# Reading a nanobody interface with a pseudomurein-binding protein

The target is a pseudomurein-binding protein from Methanosphaera, and the sequence used here may be a single domain of it. The binding site lies mostly on helices, with some loop residues, and mixes hydrophobic, polar and charged side chains.

Target sequence: MKIKKEVKKELTKEEYSDFIKKVISINEKQKSMPSYVMIDDVKIYKNEYIEAIENVNKFILENGRHPETITIYVKRRRK

Starting nanobody: EVQLLESGGGLVQPGGSLRLSCAASGFAFILDVMSWVRQAPGKGPEWVSGITGSGSATYYADSVKGRFTISRDNSKNTLYLQMNSLRAEDTAVYYCARLTYGLDEGKIDYRGQGTLVTVSS

Co-folded model of the target and the binder:
């Protein structure tokens, strides 16, 4: 059985920057990370955007540059 | 707004150890790649180490591999650098930093005054 990651959304570098600013703004207002964020009417849950951020972080540290596109994958909660 | 406050520096003998801390505020710490950068007297800044937002991956300059360990505690918004087997060439002011690539490619974004580490007999 093949395990295949399902793409939820693809972002340009600029769209990612705007998304991060939104997450930061919400976190500052409510003192906690948002449980989800909307991008173009797509609901992005916390476990999904945290993974995307981590992948961007790894790319920057490994390559010395920001990725040009960022992929957010569908994630399922355990239980 | 954004604040980074380094501490833990001091005078230490060669072979000694120090642990640096960086208290962060004014941003969602868990979202950012964090780094340590050092600047020796009369020299330009040198990247030392970096860590992902979750702490799942760490990276080191060759000059410090095996001697320094970067870590973070996201519950305390704090970045650490454990420095062991210190050498005279490690003498520098150490800064906690966010590395900015992309829109401001190649810029090192630091906000604090740094903490001085002097390694001398």
């Amino acid at each position: 059985m093949k395990i295949k990651k399902e793409v939820k959304k693809e972002l340009t570098k600029e769209e990612y920057s705007d998304f991060i600013k939104k997450v930061i703004s919400i976190n500052e207002k409510q003192k906690s990370m948002p449980s989800y964020v909307m991008i173009d009417d797509v609901k992005i849950y916390k476990n999904e955007y945290i993974e995307a951020i981590e992948n961007v972080n790894k790319f920057i540290l490994e390559n010395g540059r920001h990725p040009e596109t960022i992929t957010i994958y569908v994630k399922r909660r355990r239980k | 707004e954004v604040q980074l406050l380094e501490s833990g520096g001091g005078l230490v003998q060669p072979g000694g150890s120090l642990r640096l801390s960086c208290a962060a505020s004014g941003f969602a710490f868990i979202l950012d790649v964090m780094s340590w950068v050092r600047q020796a007297p009369g020299k330009g800044p040198e990247w030392v180490s970096g860590i992902t937002g979750s702490g799942s991956a760490t990276y080191y300059a060759d000059s410090v591999k095996g001697r320094f360990t970067i870590s973070r505690d996201n519950s305390k918004n704090t970045l650490y650098l454990q420095m062991n087997s210190l050498r005279a060439e490690d003498t520098a002011v150490y800064y906690c930093a966010r590395l900015t690539y992309g829109l401001d490619e190649g810029k090192i974004d630091y906000r604090g005054q740094g903490t001085l580490v002097t390694v001398s007999s």

Numbering runs sequentially along each chain rather than following an antibody scheme. No experimental measurements are involved: all structures and binding effects are computational predictions.

The binder is a 121-residue VHH that starts with all three binding loops on the target. In CDR1, its A28 and L31 rest on a hydrophobic patch around target I24, while its V33 lies against target N57 and L61. In CDR2, its T52, S54 and S56 hydrogen bond to target E54. In CDR3, its Y101 touches target I60, G64 and R65. Each round changes the best design so far and is judged against it.

## CDR1 and the loops along the target helix

Round 1 makes the change G26Y in CDR1. Following it, the binder is predicted to hold the target about as tightly as the starting design. Binder G26 only grazes target E28, and the tyrosine finds no lasting partner, while binder L31 loses its contact with target I24. A large ring seems to offer little without a surface to lie on, and the starting design stays.

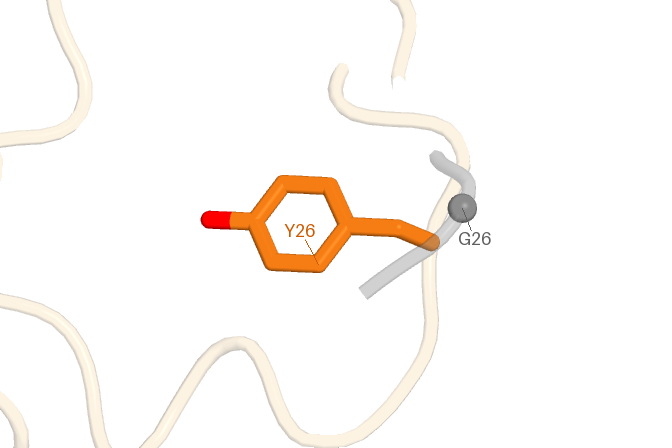
G26Y, with the old binder laid onto the new pose and no target residue near enough to draw; close-ups show old side chains in gray, new ones in orange and target residues in blue. In every panel, a dashed line is a polar contact in that particular model; the discussion ignores those that don't recur across predictions.

Round 2 pairs I51L with T52H in CDR2. This variant shows greatly reduced predicted binding and is set aside. Beforehand, binder I51 just brushes target L61, whereas binder T52 hydrogen bonds to target E54 and fits against target N57 and K58. The variant cannot be placed reliably on the target, so its contacts are unknown. Histidine may be too bulky for the threonine's space, but the effects of the two changes cannot be separated.

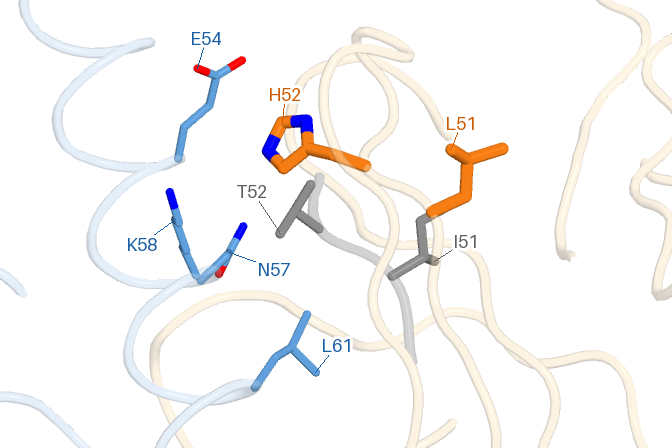
T52H and I51L, shown with target E54, N57, K58 and L61.

Round 3 combines S54L in CDR2 with G106F in CDR3. In this variant, modelled recognition of the target is improved over the starting design. Binder L54 gives up the serine's side-chain hydrogen bond to target E54, keeps the backbone one, and settles against target I50 and E54. Binder F106 reaches target I60, where glycine has no stable contact, and binder S56 gains a backbone hydrogen bond to target E54.

Each new side chain meets an isoleucine, and burying such greasy surfaces away from water is generally favorable. Either change or both could account for the gain, and both are carried forward.

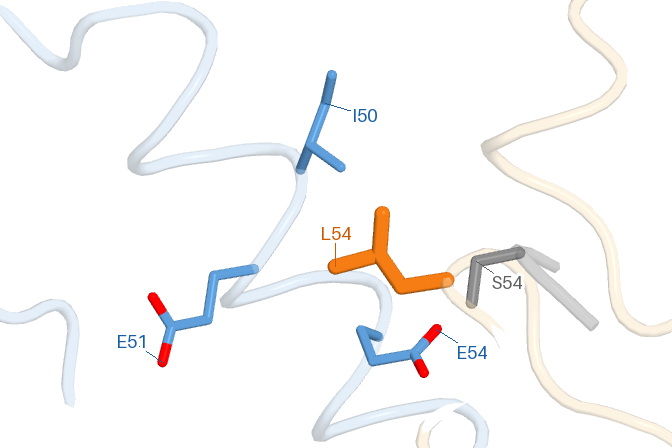
S54L, shown with target I50, E51 and E54.

## Around target E54

Round 4 tries G55N in CDR2. With this change, the binder is expected to bind less tightly than the best design so far. Glycine scarcely meets target E54, while asparagine lies against it and makes a backbone hydrogen bond. Next door, however, binder S56 loses its backbone and side-chain hydrogen bonds to the same glutamate. Glycine allows backbone angles that most residues find costly, so replacing it may reshape the turn. G55 stays.

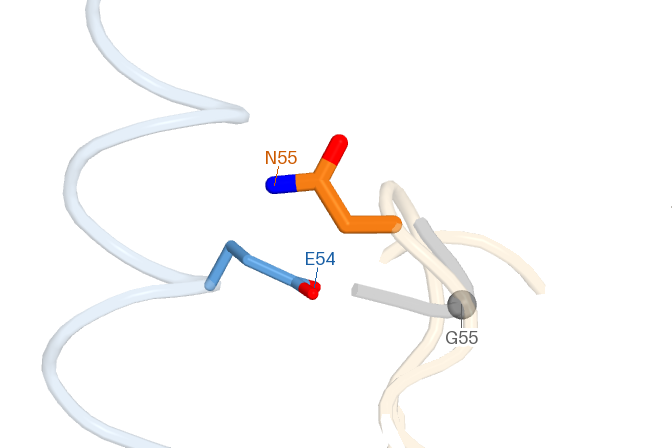
G55N, shown with target E54.

Round 5 moves one place along to S56K. The variant shows essentially unchanged computed binding and is not kept. Lysine preserves the backbone hydrogen bond and close contact with target E54 but lacks the serine's side-chain hydrogen bond. That bond may be dispensable, or a positive charge near the glutamate may make up for it.

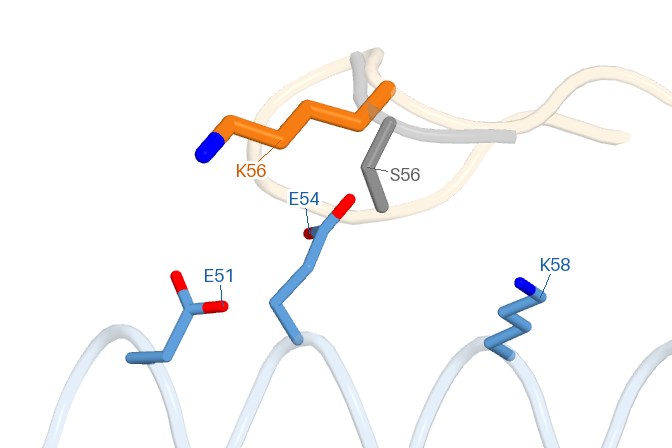
S56K, shown with target E51, E54 and K58.

Round 6 introduces A28D in CDR1 and S56D in CDR2. Predicted recognition is far poorer than in the best design so far, and neither change is kept. Binder A28, lightly touching target N27, becomes an aspartate close to target E28. Binder D56 retains the backbone hydrogen bond to target E54 but replaces a hydrogen-bonding hydroxyl with a negative charge. Repulsion between like charges is plausible at both places, though the share of each is unknown.

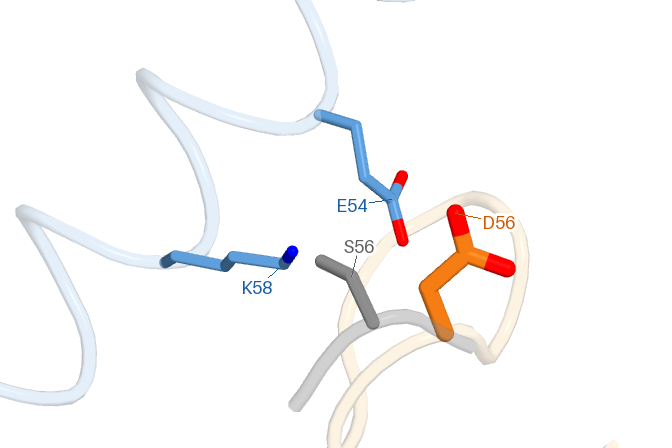
S56D, shown with target E54 and K58.

Round 7 tests T52K. Following this change, the binder is predicted to bind far less tightly, so threonine stays. Binder T52 hydrogen bonds to target E54 and rests against target K58, whereas the lysine variant has no dependable bound arrangement. Lysine might seem a natural partner for glutamate, but it is probably too long for this spot, and the charge on target K58 could add to the cost.

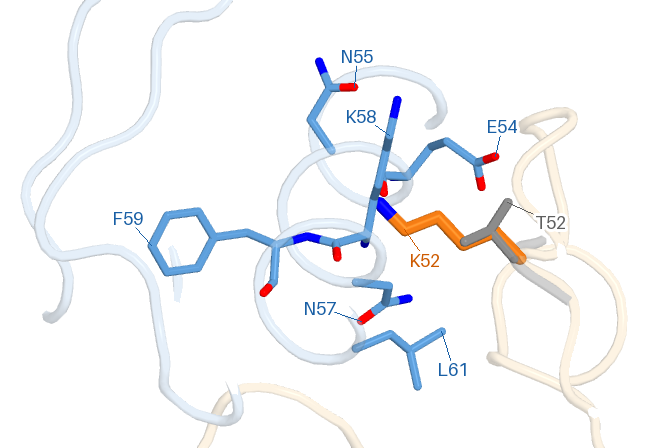
T52K laid onto the earlier design's pose, with target E54, N55, N57, K58, F59 and L61.

Round 8 joins G55V in CDR2 with F106Q in CDR3. The variant shows sharply reduced modelled binding and is dropped. It replaces the glycine that skims target E54 and the ring that covers target I60, and its placement is too uncertain to reveal new contacts. Branched valine could strain the turn, and polar glutamine could be a poor match for isoleucine; this round cannot distinguish the two.

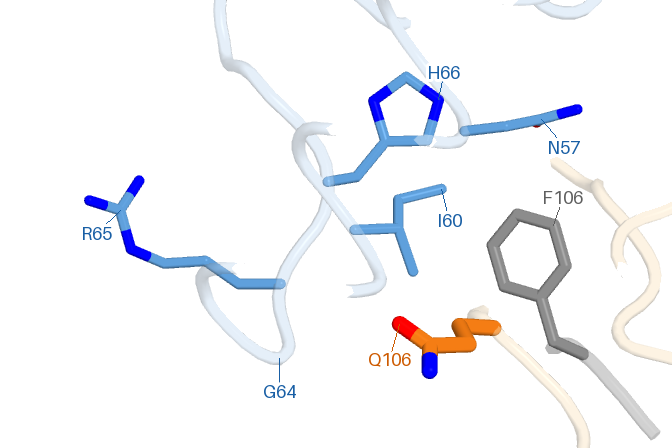
F106Q, shown with target N57, I60, G64, R65 and H66.

Round 9 tests T52F. Here computed recognition is much poorer than in the best design so far, and the change is discarded. Phenylalanine has no hydroxyl to reproduce the threonine's hydrogen bond with target E54, and no trustworthy complex emerges. Since both a charged and a hydrophobic replacement fare badly, their shared bulk or the missing hydroxyl is a likelier cause than charge alone.

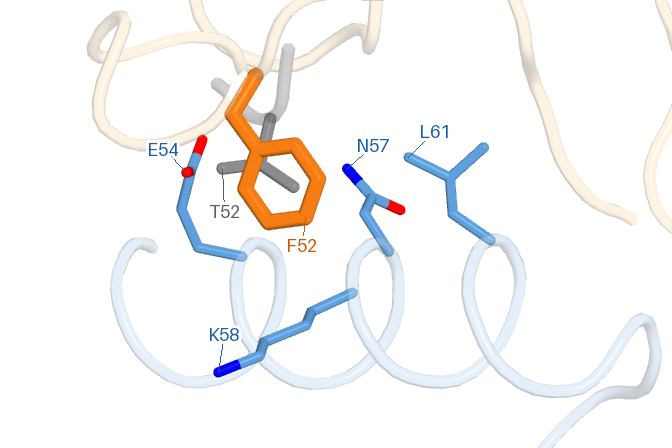
T52F, shown with target E54, N57, K58 and L61.

## The flanks of the site

Round 10 makes I30K in CDR1. Afterward, the binder is expected to bind about as tightly as the best design so far. Both isoleucine and lysine lean on target M33. The hydrocarbon stem of lysine can probably stand in for isoleucine while its charged tip stays in water. Binder I30 is retained.

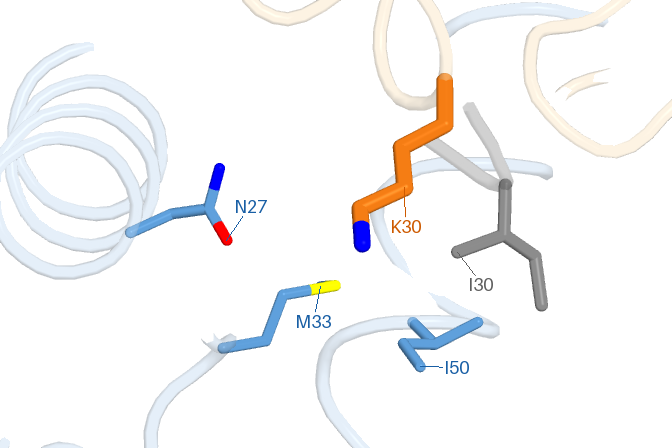
I30K, shown with target N27, M33 and I50.

Round 11 removes a hydroxyl from CDR3 with Y101F. The variant shows about the same predicted binding, and tyrosine stays. The tyrosine contacts target I60, whereas the phenylalanine lies against target K13 and H66. An aromatic ring here apparently has more than one comparable resting place, and the hydroxyl does not look essential in this design.

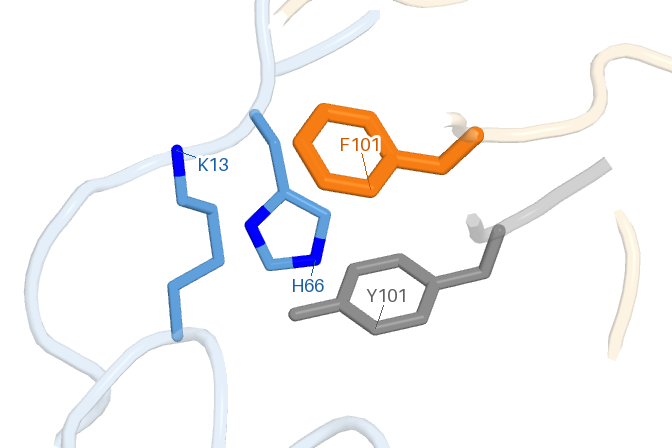
Y101F, with the old binder laid onto the new pose, beside target K13 and H66.

Round 12 tries L103D, also in CDR3. Modelled recognition is roughly equal to that of the best design so far. Leucine has no persistent target contact, while aspartate forms a salt bridge with target K21. Charged groups must shed some water to pair up, which may cancel the benefit. The change is not carried forward.

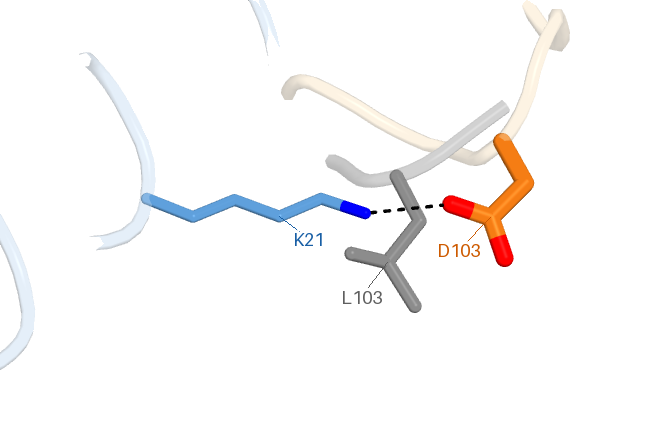
L103D, shown with target K21.

## Target E54, N57 and the neighboring hydrophobic patch

Round 13 returns to CDR2 with T52S. Following this change, the binder is predicted to bind more tightly, and it becomes the best design so far. Serine keeps the hydrogen bond to target E54 but no longer presses on target K58. Elsewhere, binder framework residue W47 comes against target L61, and binder Y59 loses its contacts with target L61 and E62, including a hydrogen bond to the latter.

These contacts alone do not explain the gain. One reading that fits the other substitutions here is that space is tight, so removing a methyl group while keeping the hydroxyl lets the binder seat more comfortably.

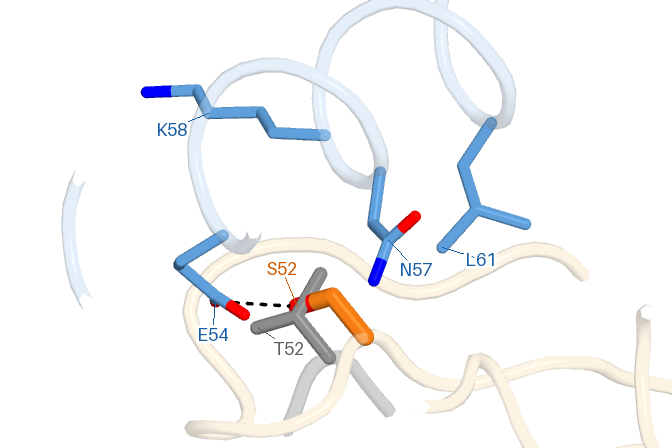
T52S, shown with target E54, N57, K58 and L61.

Round 14 combines G55Y in CDR2 with Y101W in CDR3. The variant shows greatly reduced computed binding and is not kept. Where glycine hardly reaches target E54, binder Y55 touches and hydrogen bonds to target E51 and E54. Binder W101 keeps the tyrosine's current contacts with target I20 and H66 and adds target I24 and V56, but loses a hydrogen bond to target N57. Binder Y59 replaces W47 against target L61.

As with G55N, binder S56 loses its hydrogen bonds to target E54. That echo suggests a disturbed turn, although the tryptophan may also be responsible. New contacts do not guarantee a better fit.

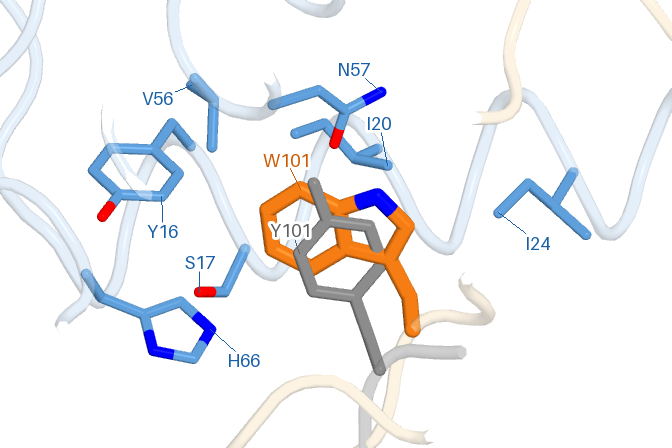
Y101W, shown with target Y16, S17, I20, I24, V56, N57 and H66.

Round 15 makes D32F in CDR1. Predicted recognition is improved over the best design so far, and the change is carried forward. The aspartate makes only glancing contact with target N57, whereas phenylalanine sits on target I24. Binder Y101 also closes against target N57, while binder L31 loses touch with target I53. The likely benefit is that a nonpolar ring replaces a poorly partnered charge beside a hydrophobic surface.

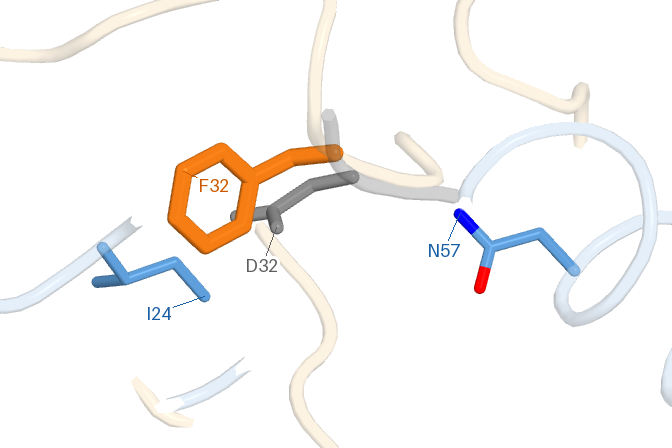
D32F, shown with target I24 and N57.

Round 16 pairs S52F with S56T in CDR2. With these changes, the binder is expected to bind far less tightly, and neither is kept. Both serines hydrogen bond to target E54 beforehand, but the variant's position on the target is unresolved. The result agrees with the earlier phenylalanine at binder position 52, though a contribution from S56T cannot be excluded.

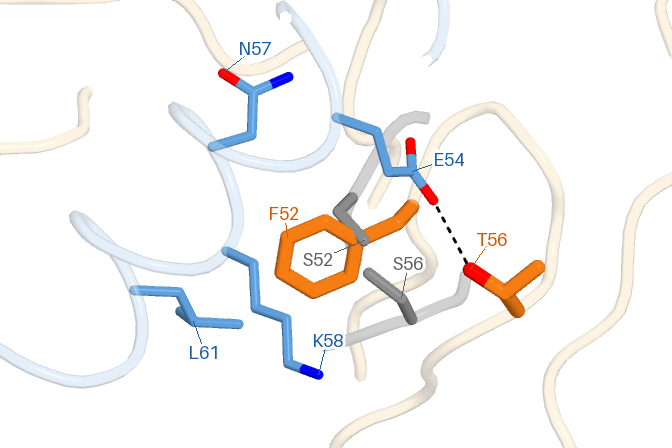
S52F and S56T, shown with target E54, N57, K58 and L61.

## The interface as a whole

The best design overall is the round 15 variant, carrying D32F, T52S, S54L and G106F. Its predicted binding is far better than that of the start, and its interface is modelled with confidence.

Final nanobody: EVQLLESGGGLVQPGGSLRLSCAASGFAFILFVMSWVRQAPGKGPEWVSGISGLGSATYYADSVKGRFTISRDNSKNTLYLQMNSLRAEDTAVYYCARLTYGLDEFKIDYRGQGTLVTVSS

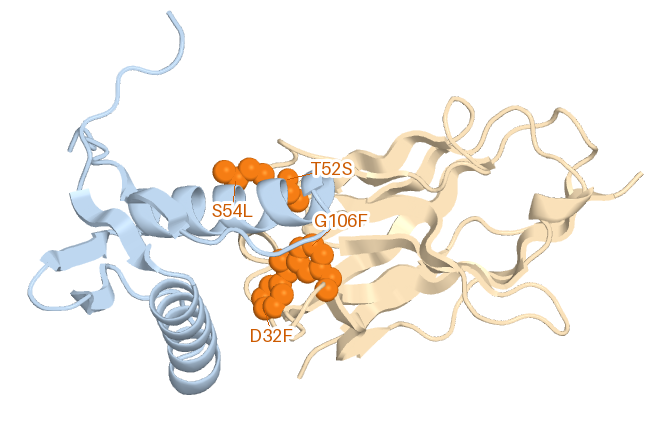
The whole final complex, with the target in pale blue, the binder in pale orange and side chains that differ from the start as orange spheres.

The predictions favor a compact CDR2 that surrounds target E54 with hydrogen bonds, through the side chains of binder S52 and S56 and backbone bonds involving binder G53, L54 and S56. Binder position 52 does best with a small hydroxyl-bearing residue and position 55 with glycine, while position 56 also tolerates lysine.

Around this polar center, they favor hydrophobic cover: binder F32 on target I24, binder A28, I30 and L31 on target M33, and binder V33 on target L61. Binder L54 on target I50 and binder F106 on target I60 and L61 fit the same pattern, although their benefit is seen only as a pair. Binder position 101 accepts tyrosine or phenylalanine, with the final tyrosine lying among target I20, V56, N57, I60 and H66.

The predictions argue against bulky residues at binder position 52, replacing binder G55, and placing acidic side chains beside target E28 and E54 together. They give little reward for a ring at binder position 26 or a charge at binder position 30 or 103.